The starting design is a 126-residue nanobody that finds no well-defined position on its target, the GLD domain of Xenopus laevis Arf-GAP with GTPase, ANK repeat and PH domain-containing protein 1.

Target sequence: RSVPELKVGIVGNLASGKSALVHRYLTGTYVQEESPEGGRFKKEIVVDGQSYLLLIRDEGGPPEAQFAMWVDAVIFVFSLEDEISFQTVYHYYSRLANYRNTSEIPMVLVGTQDAISGSNPRVIDDSRARKLSNDLKRCTYYETCATYGLNVERVFQDVAQKIVATRKKQQLSIG

Starting nanobody: EVQLVESGGGLVQAGGSLRLFCAASGFTISNYYMAWLRQAPGKRREWVADISNSGSTDYADSVKDRFTISRDNAKNTVSLQMNSLKPEDTAIYFCARARQLGGGVYYLGSGGVDYWGQGTQVTVSS

Computed backbone of the complex, before any changes:
């Protein structure tokens, strides 16, 4: 009766654009304001022809023990025009690593473009973003734009597929 | 006019139980995710539990295995059974209707509920 669940945590500071990323994926629309309390979202999706219940937890602050033990995968989000949001990813990764072996957790890194403008230009270049990706166990890196939907669906589909692949490997190994 | 009216709160000793009820009017709960949220003194309102229109449940880690959310679509009510209560459970408890975002998506976070009631006080003494 129930479908299997995929538990995805979204972490980043209030300047990262993480709430807009989640809303764009779920609704196809752009919401400018970040949510300080975060949120919980549920959506049924299909991965490799099978239905799953995607549980998205937009975490309102640094990852704590309950969040860390809950997730199957984590998306780290920073904004390409905001240095503090970028540095916060290192901090939040370190917090997660205190609770979980991050080599065993699928991770994706996202740099958001939504807030870039003539008066607020990009400050995190590609080489810096790729260095952060490498420091986070070579996780996959995407640049997204919630306003126009660039790469938004791909981020969530990729992380869902990574969870499913991890589960299939575990099932075959245990046997 | 949508209304949610909570009842069943009160004073109870640690380790005790309470059952909260939520009566909905102005809409049929059968098509909505319904939720309980709570707000302790000086703290932000937090999500406690939700139940989908098909009956699937989810709980905050702090209440998991102690609280049970249920729905009765025929009576248009939602309830929350609270067992093994702790002083940390002291709060005003709110029944809420989850915001529908379209495409079968429900949002249960800050700004993610359409309506909630005035709440019912639960006080757990040590």

All structures and effects on binding here are computed, not measured. Numbering runs sequentially along each chain, without an antibody scheme, and residues are the binder's unless marked as the target's. Each trial modifies the incumbent, the best design so far.

## Trial 1

Problem: What does D50V/Y107F do to the starting design?

Solution: It is predicted to be harmful and is dropped. CDR2 loses a negative charge and CDR3 a hydroxyl, but neither design docks reliably, so contacts cannot explain the result.

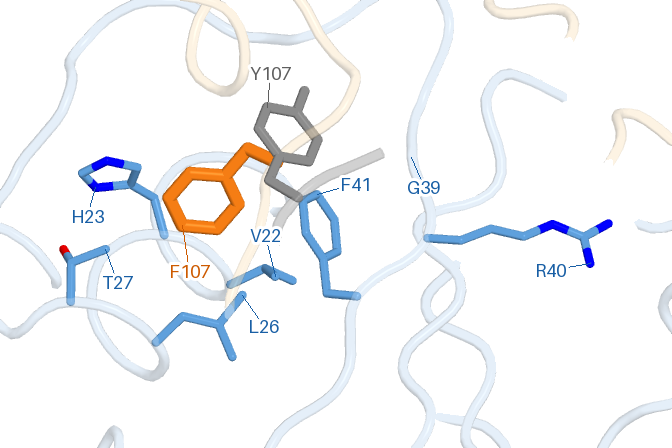
Y107F near target L26, T27 and F41, with the old side chain gray, the new one orange and target residues blue. The close-ups each come from a single predicted structure, whose polar contacts are dashed; the discussion ignores those that don't recur across predictions.

## Trial 2

Problem: How does S54G/G103P/L108V fare?

Solution: Superior by the score, it becomes the incumbent. A defined pose appears, with V108 in CDR3 making a backbone-to-backbone hydrogen bond to target R40 and resting against target R40 and K42. G54 and P103 make no lasting contact but may alter loop shape, so no single mutation earns the credit.

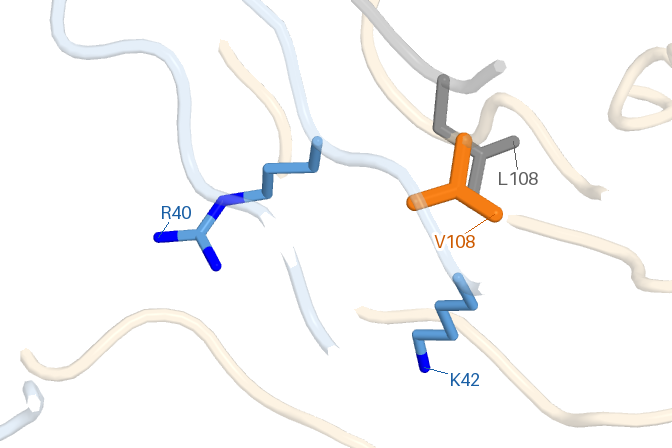
L108V beside target R40 and K42.

## Trial 3

Problem: What follows from Q100R/V108L, both in CDR3?

Solution: The pair is predicted to be harmless, but brings no gain and is not kept. Position 100 stays off the target. Leucine retains the backbone bond to target R40 while packing only against target K42, and Y107 gains a hydrogen bond to the target's G38 backbone. Valine thus seems unnecessary for a defined pose.

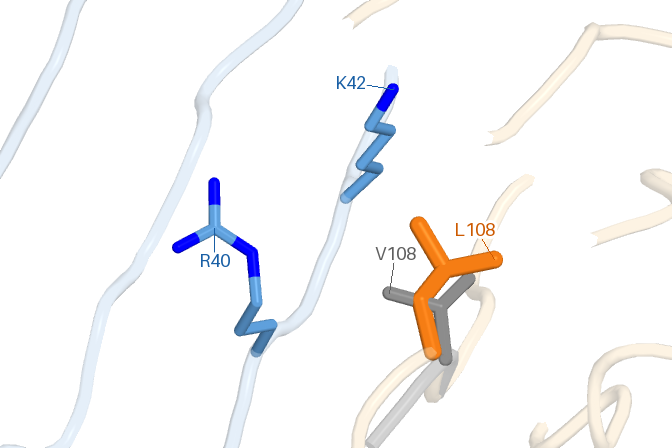
V108L with target R40 and K42.

## Trial 4

Problem: What happens when Y107Q replaces a ring with an amide?

Solution: The mutation is predicted to be advantageous and is carried forward. Both side chains lie against target F41, so the contacts leave the gain unexplained. Slimmer, more flexible glutamine may fit more easily beside this strand.

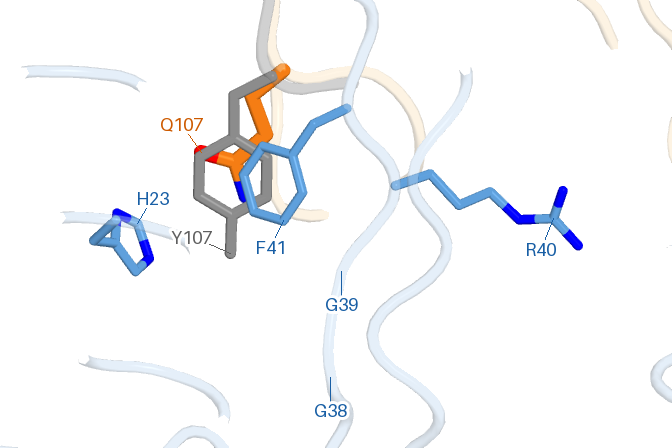
Y107Q near target H23, R40 and F41.

## Trial 5

Problem: How does CDR3 respond to A98L/Y106W/V108S?

Solution: The result is inferior by the score, and the incumbent stays. Position 98 remains out of contact, and W106 adds packing against target K42. Both backbone bonds at 106 and 108 survive, but serine gives up valine's packing against target R40 and K42, a plausible cost. Among other shifts, binder R44 loses its salt bridge to target E37, so the cause is uncertain.

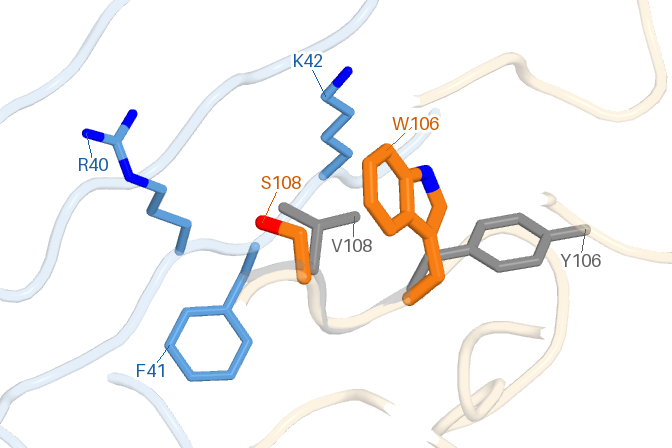
Y106W/V108S along target R40, F41 and K42.

## Trial 6

Problem: What does the large ring of Q107W change?

Solution: It is predicted to be tolerated, without benefit, so glutamine stays. Tryptophan touches target H23 as well as F41, and binder L101 reaches target L26. Extra contact need not make a better design.

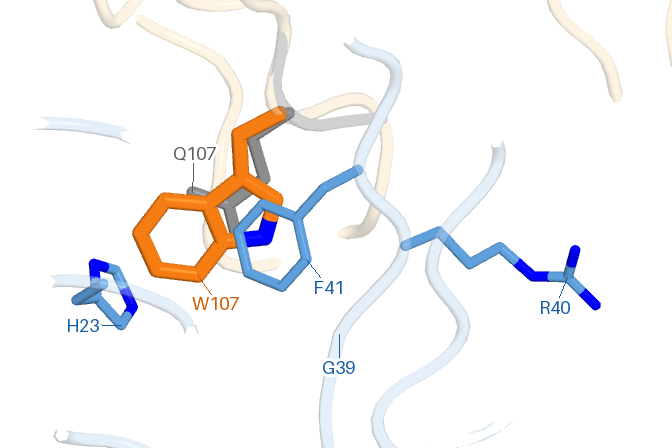
Q107W beside target H23 and F41.

## Trial 7

Problem: What comes of shrinking a side chain with Y106T?

Solution: This is predicted to be helpful and joins the incumbent. The backbone bond to target K42 persists, while binder D61 loses contact with target Q66. Beta-branched threonine favors extended backbones, which may suit pairing with the target strand.

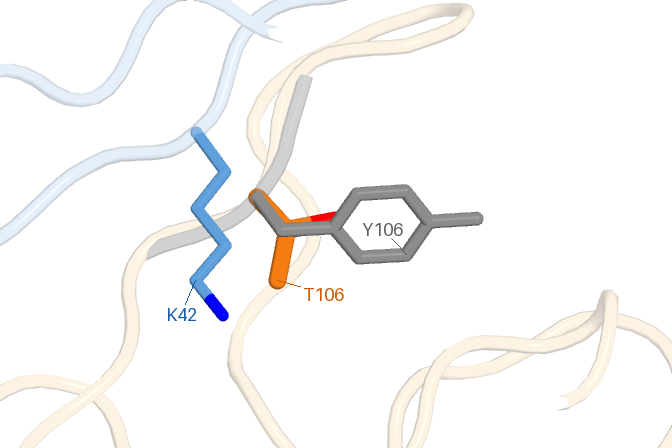
Y106T next to target K42.

## Trial 8

Problem: How does I29F/N53P/Q100R, one mutation per CDR, compare?

Solution: It is superior by the score, and all three are kept. None of these positions steadily touches the target before or after. Proline might stiffen CDR2, but the contacts offer no explanation and no mutation is isolated.

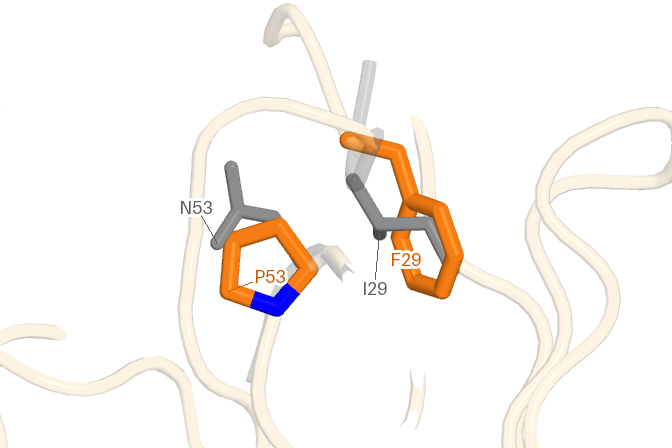
I29F/N53P, with no target residue near enough to draw.

## Trial 9

Problem: What is the effect of T106V/G111T/V113A?

Solution: The set is about level by the score and is not adopted. V106 keeps threonine's backbone bond and adds packing against target K42. T111 now grazes target E37, which gains a salt bridge from binder R44, while position 113 remains clear of the target. Valine, also beta-branched, may simply stand in for threonine.

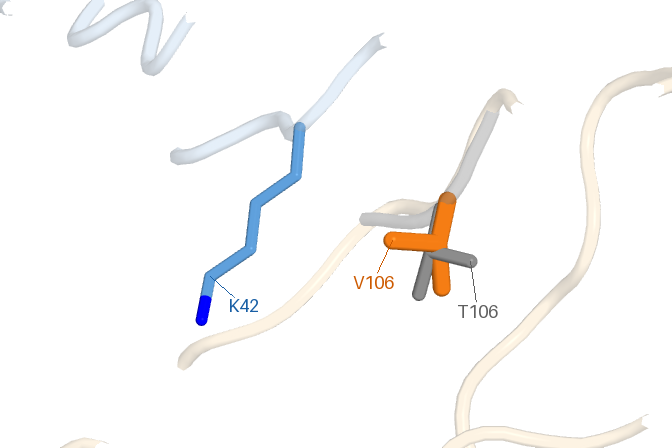
T106V beside target K42.

## Trial 10

Problem: What if Q107Y/V108L restores two starting residues?

Solution: The reversal is predicted to be very damaging and is discarded. The old contacts at both positions persist, and tyrosine adds a hydrogen bond to the target's G38 backbone and packing against target G39. These contacts do not explain the drop, though its direction agrees with trial 4's preference for glutamine over tyrosine.

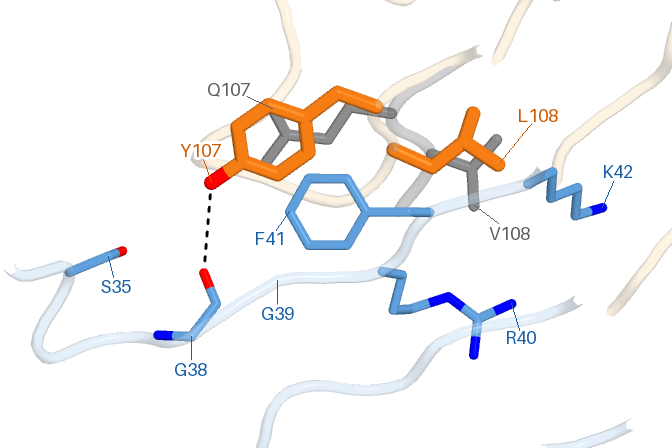
Q107Y/V108L along target G38 through K42.

## Trial 11

Problem: Where does F29S/T106Y/V108F leave the design?

Solution: It is far inferior by the score, so the incumbent stands. Position 29 stays out of contact, and Y106 and F108 preserve their predecessors' contacts. Elsewhere, Y33 loses its packing against target K42, W47 meets target R40, and R44 pairs with target E59. The two rings may force the interface to shift, although F29S could also contribute.

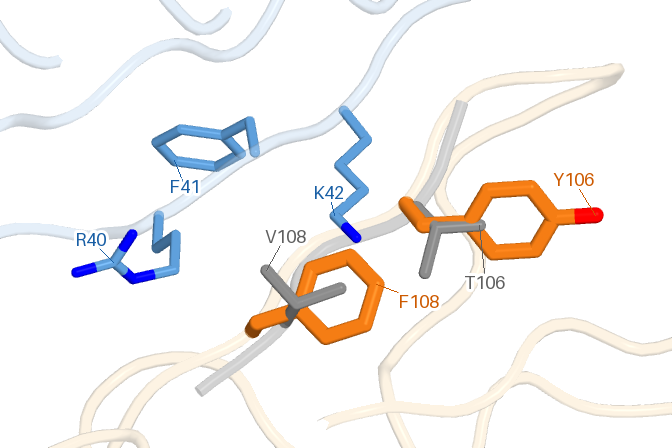
T106Y/V108F against target R40, F41 and K42.

## Trial 12

Problem: What does L101I/T106F/V108E do at three contact positions?

Solution: Predicted to be severely harmful, it is rejected. The incumbent's L101 lies against target T27 and F41, with T106 and V108 bonded to the target strand, but the variant has no reliable pose. Bulk at 106, charge at 108 or altered branching at 101 could each be responsible.

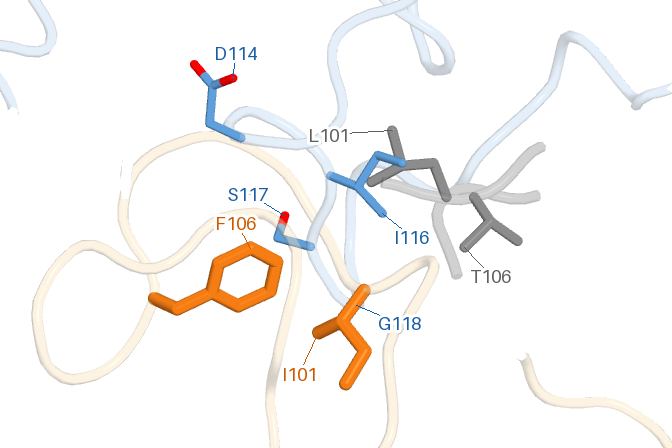
L101I/T106F near target D114, I116, S117 and G118, with the old binder laid onto the new pose.

## Trial 13

Problem: How does A98L/T106V/D114E perform?

Solution: It is predicted to be tolerated but no better, leaving the incumbent unchanged. Binder positions 98 and 114 have no stable target contact in either form. V106 again keeps the backbone bond and adds packing against target K42, without a net gain.

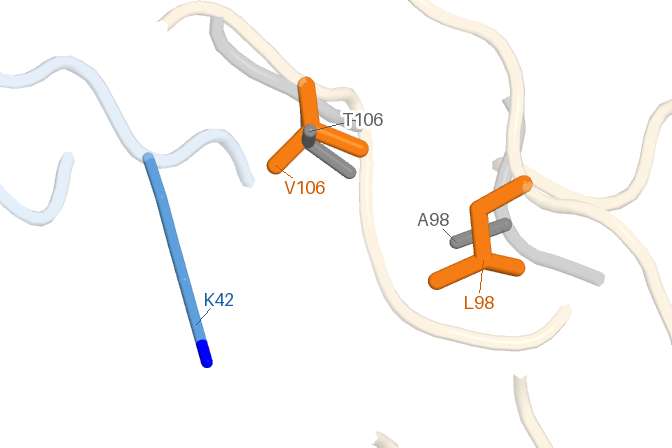
A98L/T106V, with target K42.

## Trial 14

Problem: What results from making CDR3 more hydrophobic with A98L/S110V?

Solution: The pair is predicted to be advantageous and is retained. Neither position holds a target contact before or after, so any effect is probably indirect, perhaps through loop shape. A98L brings no gain in its earlier combinations, which hints at S110V without isolating it.

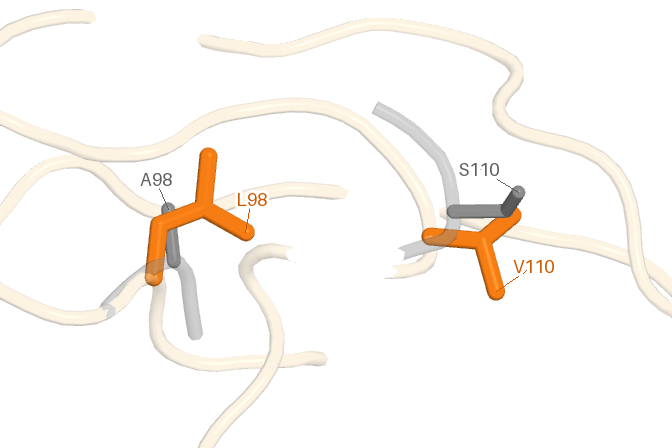
A98L/S110V, with no target residue close enough to show.

## Trial 15

Problem: What happens when L101Y introduces an aromatic ring?

Solution: The mutation is predicted to be damaging, and leucine stays. Both residues nestle against target T27 and F41, so the contacts give no clear cause. This spot between helix and strand may suit a smaller, wholly nonpolar side chain.

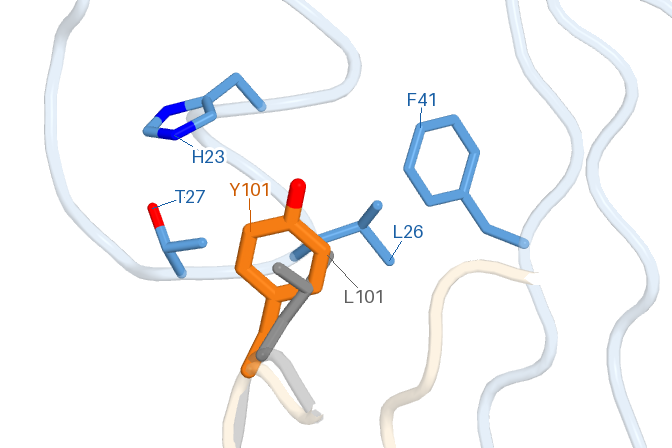
L101Y among target H23, L26, T27 and F41.

## What the target wants

The best design comes from trial 14 and carries I29F/N53P/S54G/A98L/Q100R/G103P/Y106T/Y107Q/L108V/S110V. It is far superior to the start by the score, with a confidently predicted interface.

Final nanobody: EVQLVESGGGLVQAGGSLRLFCAASGFTFSNYYMAWLRQAPGKRREWVADISPGGSTDYADSVKDRFTISRDNAKNTVSLQMNSLKPEDTAIYFCARLRRLGPGVTQVGVGGVDYWGQGTQVTVSS

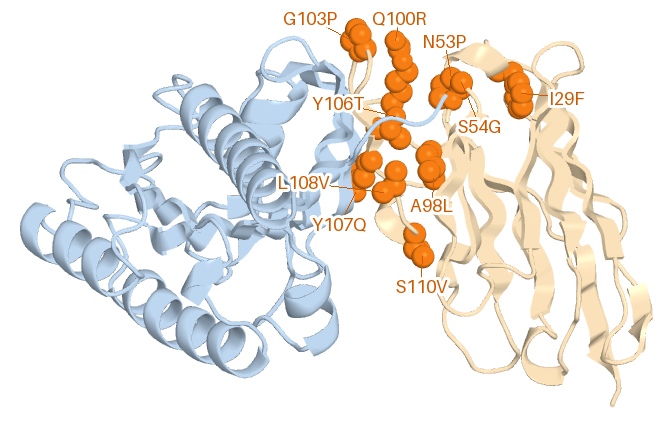
The final complex, with the target pale blue, the binder pale orange and side chains that differ from the start as orange spheres.

The predictions favor a CDR3 that runs alongside the target strand, with G104, T106 and V108 bonding backbone to backbone with target E44, K42 and R40, respectively. Position 106 does best with compact, beta-branched threonine or valine. At 107, against target F41, glutamine is preferred to tyrosine, though tryptophan does about as well as glutamine. Valine suits 108, where the alternatives appear only alongside other mutations.

Nonpolar side chains cover the neighboring surface, L101 on target T27 and F41, and V105 on target L26 and K43. Target K42 receives packing from Y33 and salt bridges from D50 and D58, which argues for keeping both acids.

The predictions discourage tyrosine at 101, 106 or 107, and combinations that pair an aromatic 106 with serine, phenylalanine or glutamate at 108. They also reward some mutations outside the contact surface, while added contacts alone often bring no predicted benefit.